# Sequence changes in a minibinder against Anolis RecQ mediated genome instability 2

The target is RecQ mediated genome instability 2 from Anolis, possibly a single domain of it.

Target sequence: MAQGAPRPSPSSSTSPPPVKVLASQLRRCCRRDPVDGWLLDRAEFGRRALAVPVVWMQGKVLSVEAGPGGGAVRLRDGSGCFVAEGAGGVPKGRPCLHAGKYVMVLGLVRSCGPGEPTLRALKLTDLSGNPLNEASWEAEVEELHRRVLP

Starting binder sequence: MKTKEEVEKIYEEFKNQSKSKEEVLEKLKKLISELEIELYEAYIKGNPLSQEEIIKEIFILMDFYEDLQ

Folding the sequences together gives this model.
């Protein structure tokens, strides 16, 4: 049953807040057009696609590369790997930049696939002190898309 | 919409009400989760000012969470 027009909610004048995503979801995004950014397919949750210019992701740090512009950090969640560029340049980024740390990354989506998704890091938060953060992340993402975001 | 000072007071109350660091972290996580629901509700209603203010509160609480753990 296809609908002729999508329901306009939320308003087109309101930017989406940061959306929780897994690496595998982001890898499957497509470029909607140059202005509107990346479009997240949410059919597995029974939801319409959603523009996701800014995301929250969590992952275990696999490797850190120093470099101009703050370098890059490669991370892994339960679904795949992603890269956060500029991580060394964000406030409080340095304590999170060790392999084995579990971190949340707020980031602008820079690319989605076919390789590893890449973000420009805006904020890092060290979540290593409570292992339940990692254990609950996939469920938190699923809950957001199934029950919270139309 | 809470000021930074109001959010700091809530954090101090959590510390005073708790017997352990783990209890404070649980309270912080619960409040962050409640604010995330409010954030997405503000988005659905098309209220961008509320969104910005809620995300600032979440960031402050996340910083407290990180510092405490």
């Amino acid at each position: 049953m296809a609908q002729g027009a999508p329901r306009p909610s939320p308003s087109s004048s309101t930017s989406p807040p940061p959306v929780k995503v897994l690496a595998s979801q982001l890898r499957r995004c497509c470029r909607r057009d140059p202005v509107d950014g990346w479009l997240l397919d949410r059919a597995e949750f029974g939801r319409r696609a959603l523009a996701v210019p800014v995301v929250w992701m969590q992952g275990k740090v696999l490797s850190v590369e120093a470099g101009p512009g703050g370098g890059a950090v490669r991370l892994r969640d339960g679904s795949g790997c992603f890269v956060a560029e500029g991580a060394g340049g964000v406030p409080k980024g340095r304590p999170c930049l060790h392999a084995g740390k579990y971190v949340m990354v707020l980031g602008l989506v820079r690319s989605c696939g076919p390789g590893e998704p890449t973000l420009r890091a805006l904020k890092l938060t060290d979540l290593s002190g409570n292992p339940l953060n990692e254990a609950s992340w996939e469920a938190e993402v699923e809950e957001l898309h199934r029950r919270v975001l139309p | 919409m809470k000021t930074k000072e109001e959010v700091e007071k809530i954090y101090e109350e959590f510390k005073n009400q708790s017997k352990s660091k783990e209890e404070v972290l649980e309270k912080l996580k619960k409040l962050i989760s409640e604010l995330e629901i409010e954030l997405y509700e503000a988005y659905i209603k098309g209220n961008p000012l509320s969104q910005e203010e809620i995300i600032k509160e979440i960031f402050i609480l996340m910083d407290f969470y990180e510092d405490l753990q």

All structures and binding outcomes described here come from computation, and none has been measured.

## 1. Ile44 to Trp

Changing Ile44 to Trp, in binder helix 2, leaves predicted binding about the same. The isoleucine rests against target Pro150, while the larger indole also reaches Pro17, Leu50 and Leu149. Binder Tyr43 gives up its own contact with target Leu149, which may offset the added surface. The starting design remains the incumbent, the best design so far.

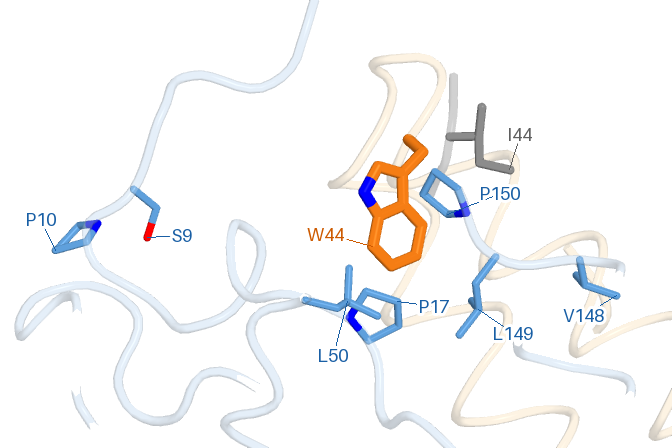
Ile44 to Trp, with the old side chain in gray, the new in orange, and target residues including Pro17, Leu50, Leu149 and Pro150 in blue. Throughout, dashed lines are the polar contacts of just the one model drawn; the text follows the consensus of the predictions, so the two can differ.

## 2. Ile44 to Trp, Gln51 to Met and Met62 to Gln

Combining Ile44 to Trp with Gln51 to Met and Met62 to Gln, both in helix 3, gives a predicted gain. Trp44 makes the same contacts as before, and Met51 settles against target Pro17, which glutamine only grazes. Gln62 keeps methionine's contact with target Met104 but loses Trp56. Since Trp44 alone is neutral, the helix 3 changes probably contribute, although neither is isolated. All three are carried forward.

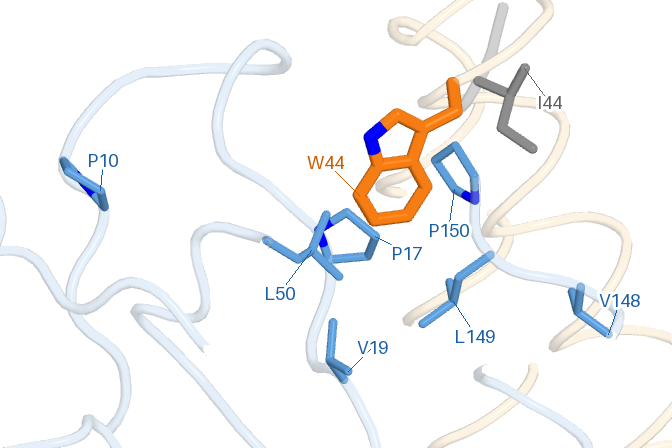
Ile44 to Trp, near target Pro17, Leu50, Leu149 and Pro150.

## 3. Leu49 to Glu

Leu49 to Glu, in helix 3, makes predicted binding weaker than the incumbent's. Neither side chain touches the target consistently, so direct contacts do not explain the result. Binder Trp44 loses target Pro17, suggesting an indirect effect. Leu49 stays.

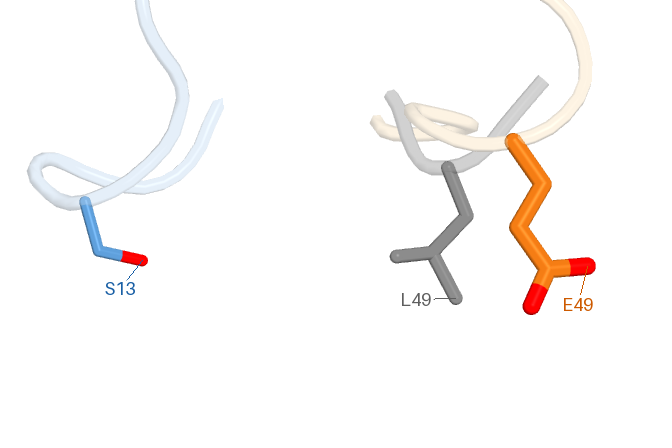
Leu49 to Glu, with target Ser13.

## 4. Ile55 to Asp

Ile55 to Asp, in helix 3, produces a large predicted loss. The isoleucine only brushes target Pro18, and the aspartate has no lasting partner. Elsewhere, binder Ile58 leaves target Trp56, and binder Lys29 loses a hydrogen bond to target Asn133. A charge beside this nonpolar surface may be costly to desolvate and may unsettle neighboring contacts. Ile55 is retained.

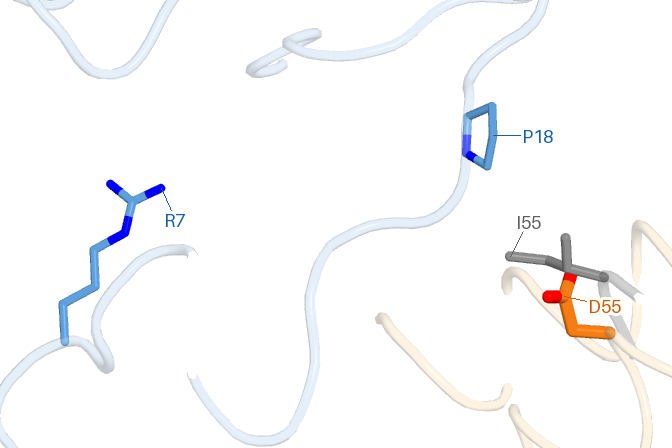
Ile55 to Asp, with target Arg7 and Pro18.

## 5. Asp63 to Glu

With Asp63 changed to Glu in helix 3, predicted binding is essentially unchanged. The aspartate forms a salt bridge with target Lys123, whereas the longer glutamate lies against target Arg94 and pairs with it. One ion pair appears to be worth about as much as the other, and the incumbent stands.

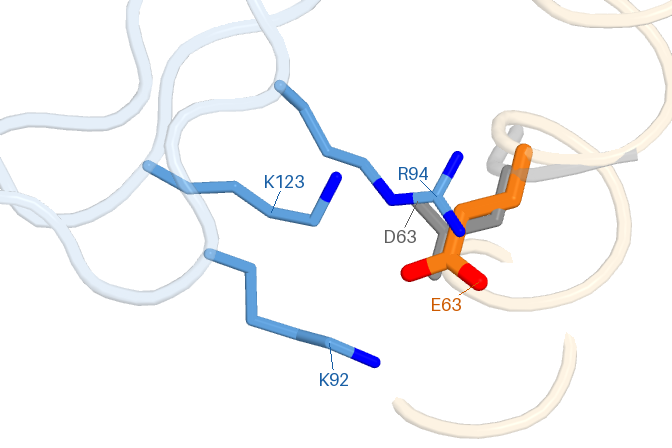
Asp63 to Glu, with target Lys92, Arg94 and Lys123.

## 6. Leu25 to Lys, Trp44 to Glu and Glu66 to Asp

Together, Leu25 to Lys, Trp44 to Glu and Glu66 to Asp make predicted binding much weaker. Binder position 25 has no stable target contact in either form, and Glu44 forfeits all of the tryptophan's nonpolar packing. In helix 3, Glu66 hydrogen-bonds to the backbone of target Asp126, but the shorter Asp66 bonds to target Thr125 instead. The binder also shifts, and its Lys29 loses a salt bridge with target Glu140. No single change can be blamed, and none is kept.

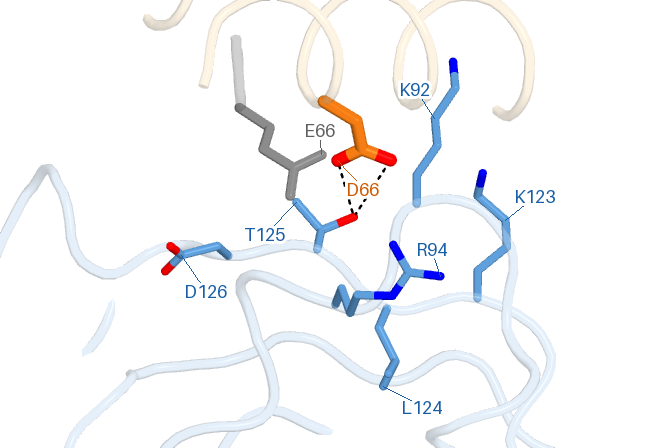
Glu66 to Asp, near target Arg94, Thr125 and Asp126.

## 7. Phe59 to Asp

Phe59 to Asp, in helix 3, has little effect on predicted binding. The phenyl ring lies on target Leu106 and Lys123. Aspartate gives up Leu106 but adds a salt bridge and a hydrogen bond with Lys123, so polar contacts plausibly make up for lost packing. The incumbent keeps Phe59.

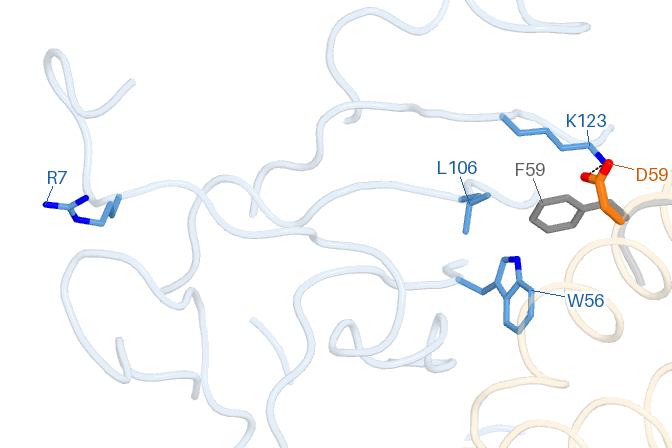
Phe59 to Asp, with target Trp56, Leu106 and Lys123.

## 8. Met51 to Asn

The Met51 to Asn variant is predicted to bind about as well as the incumbent. Methionine sits against target Pro17, while asparagine only skims Ser13, Ser15 and Pro17. That packing therefore seems dispensable, and Met51 alone is unlikely to explain variant 2. The change is not adopted.

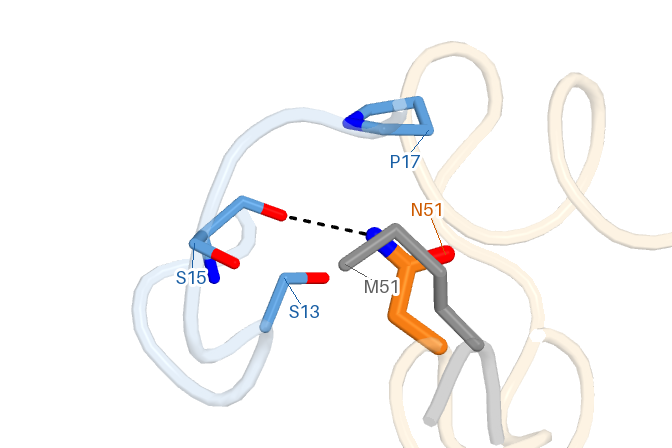
Met51 to Asn, beside target Ser13, Ser15 and Pro17.

## 9. Glu66 to Trp

Changing Glu66 to Trp weakens predicted binding sharply. Glutamate touches target Arg94, Thr125 and Asp126 and bonds to the Asp126 backbone, whereas tryptophan keeps only Thr125. Binder Trp44 and Ile58 also lose target Pro17 and Trp56, respectively. The missing hydrogen bond and the added bulk may both contribute. The variant is discarded.

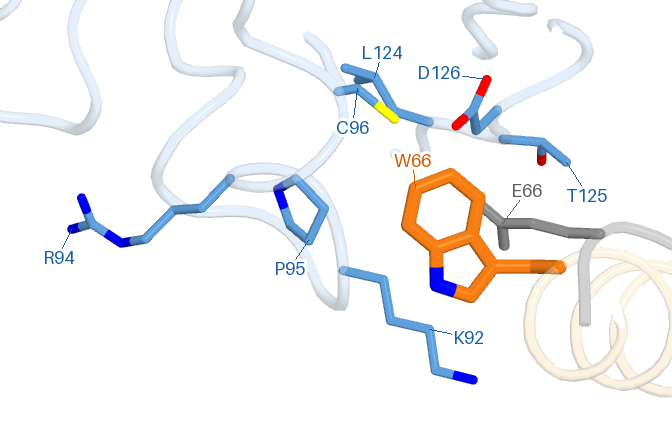
Glu66 to Trp, with target Arg94, Thr125 and Asp126.

## 10. Tyr43 to Ser, Glu52 to Tyr and Phe59 to Glu

The set of Tyr43 to Ser, Glu52 to Tyr and Phe59 to Glu brings a large predicted loss. Tyr43, in helix 2, covers the target loop from Thr14 to Pro17, while serine reaches only Pro17. Binder position 52 has no persistent contact either way, and Glu59 scarcely meets target Leu106 and Lys123. Binder Trp44 also loses target Pro17 and Leu50. Reduced aromatic packing is a likely cause, although the changes cannot be separated. None is carried forward.

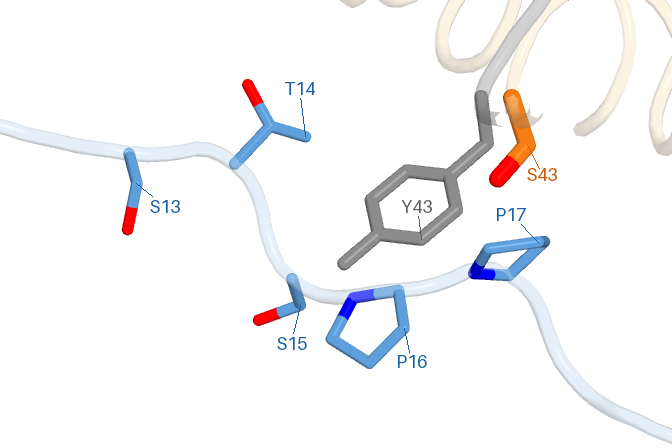
Tyr43 to Ser, along target Ser13 through Pro17.

## 11. Glu36 to Asp

When Glu36 in helix 2 is shortened to Asp, predicted binding is weaker. Both acids form a salt bridge with target Lys20, but aspartate also sits close to target Glu140, and binder Ile58 loses target Trp56. Repulsion may contribute, though Glu36 approaches the same acid in variants 7 and 8 without a net penalty. Glu36 stays.

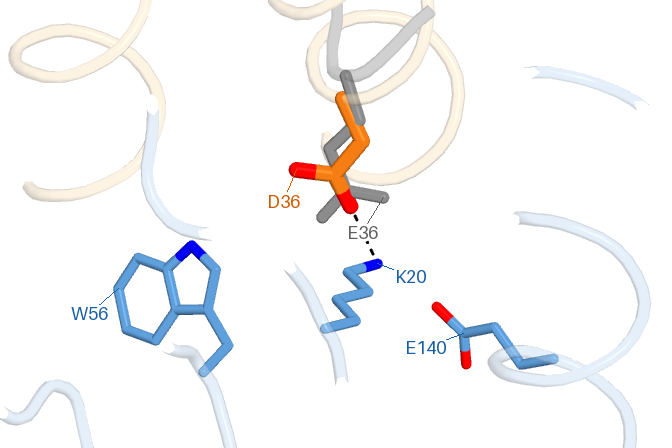
Glu36 to Asp, with target Lys20, Trp56 and Glu140.

## 12. Leu39 to Met

Leu39 to Met, in helix 2, makes predicted binding stronger. Leucine contacts only target Pro17, whereas methionine spans Pro17 and Trp56. Its longer, unbranched side chain probably fills the space between the two rings more completely. This variant becomes the incumbent.

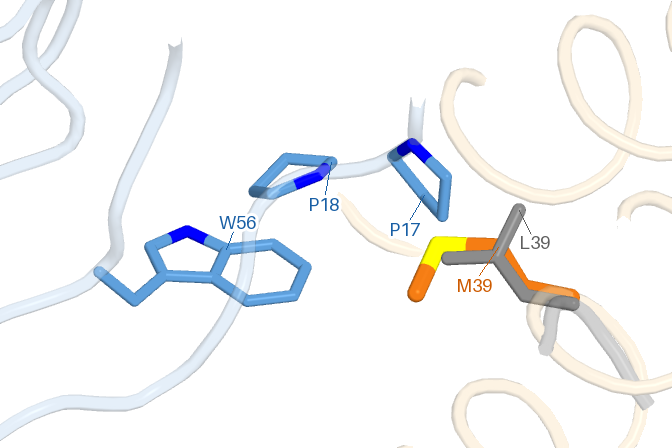
Leu39 to Met, with target Pro17, Pro18 and Trp56.

## 13. Trp44 to Met, Met51 to Glu and Gln69 to Glu

With Trp44 to Met, Met51 to Glu and Gln69 to Glu, predicted binding is far weaker. Met44 retains only target Pro150 from the tryptophan's patch, while Glu51 still lies on target Pro17. At the binder's C-terminus, Gln69 bonds to the backbone of target Asp126 and Gly129; Glu69 bonds to Ser128 and Gly129 and brings a like charge near Asp126. Lost packing and repulsion are both plausible causes. The incumbent is unchanged.

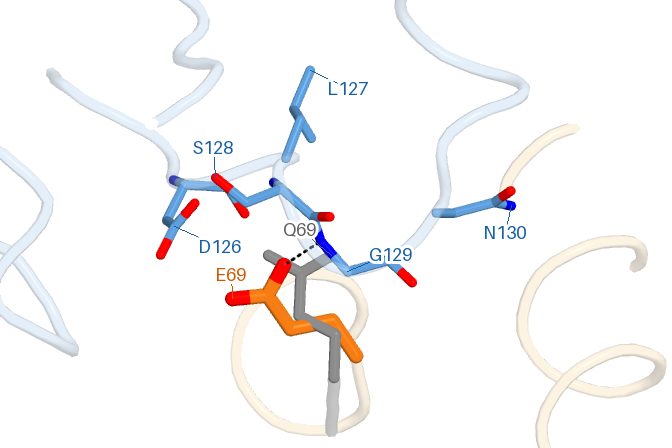
Gln69 to Glu, beside target Asp126 through Asn130.

## 14. Met39 to Ala

Trimming Met39 to Ala gives a predicted loss. Alanine reaches neither target Pro17 nor Trp56, and binder Trp44 loses Pro17 as well. Together with variant 12, this suggests that nonpolar reach matters here. Met39 is kept.

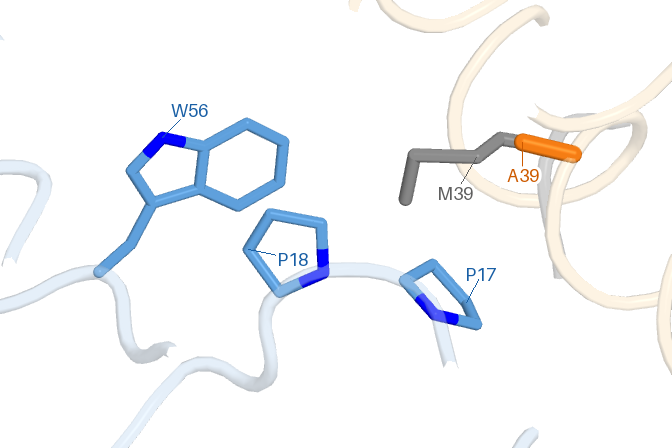
Met39 to Ala, with target Pro17, Pro18 and Trp56.

## 15. Glu66 to Ser

Glu66 to Ser yields a predicted gain. Serine gives up packing against target Thr125 and Asp126 but preserves the hydrogen bond to the Asp126 backbone, which Asp66 and Trp66 both lack. Binder Gln69 trades its backbone partner from target Asp126 to Ser128. Keeping the bond at position 66 with a small, uncharged group may suit the neighborhood of a target aspartate. Ser66 enters the incumbent.

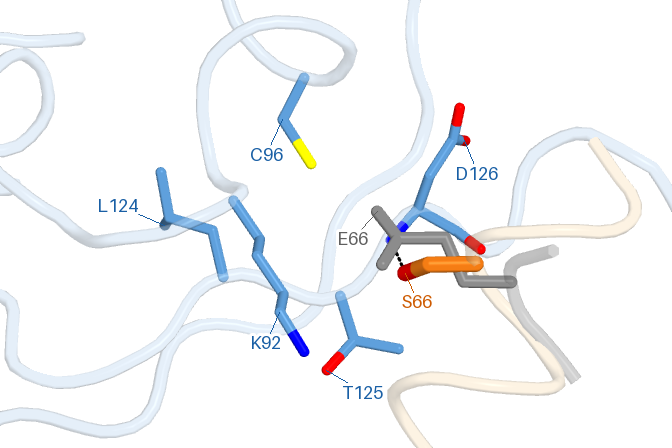
Glu66 to Ser, near target Leu124, Thr125 and Asp126.

## 16. Glu26 to Asn, Ile37 to Leu and Ile55 to Leu

Glu26 to Asn and Ile37 to Leu in helix 2, with Ile55 to Leu in helix 3, leave predicted binding level with the incumbent. The original residues make little or no target contact. Asn26 now hydrogen-bonds to target Asn130, Leu37 meets target Val148, and Leu55 rests on target Pro18 and Trp56. These added contacts do not explain the flat result, and the changes are not adopted.

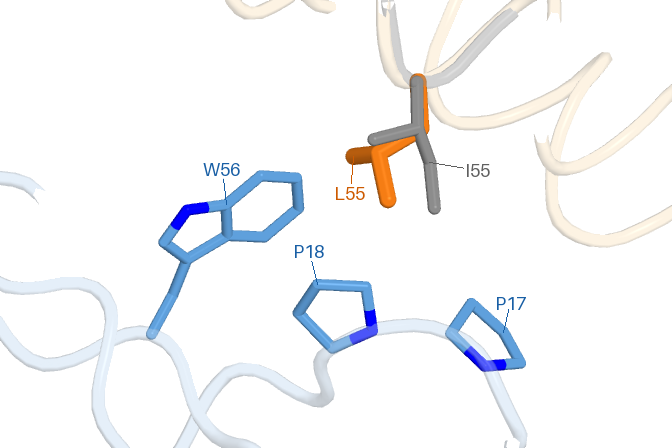
Ile55 to Leu, with target Pro17, Pro18 and Trp56.

## Final design and target preferences

Variant 15 is the best overall, with predicted binding far stronger than the starting design's and a confidently modelled interface. It carries Leu39 to Met, Ile44 to Trp, Gln51 to Met, Met62 to Gln and Glu66 to Ser.

Final binder sequence: MKTKEEVEKIYEEFKNQSKSKEEVLEKLKKLISELEIEMYEAYWKGNPLSMEEIIKEIFILQDFYSDLQ

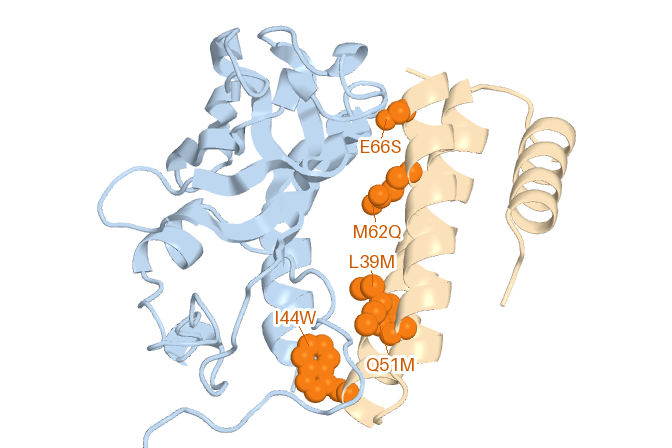
The final complex, with the target in pale blue, the binder in pale orange and side chains that differ from the start as orange spheres.

On binder helix 2, the predictions favor large nonpolar or aromatic side chains around target Pro17. Met39 bridges to target Trp56, while Tyr40, Tyr43 and Trp44 together cover the proline-rich loop and the target's C-terminal end, although Trp44 alone brings no predicted gain. Binder Lys29 and Glu36 pair with target Glu140 and Lys20, with glutamate preferred to aspartate at 36.

On helix 3, binder Ile58 rests on target Trp56 and binder Tyr65 on target Leu127; like Lys29 and Tyr40, neither is varied. Position 66 favors a small, neutral side chain that bonds to the target Asp126 backbone. Positions 51, 59 and 63 tolerate Asn, Asp and Glu, respectively.

The predictions disfavor acids at binder positions 49 and 55, despite their sparse contacts, as well as alanine at 39 and tryptophan at 66. Removing the aromatic ring at 43 or 44 also appears unfavorable, though that evidence comes only from combined changes.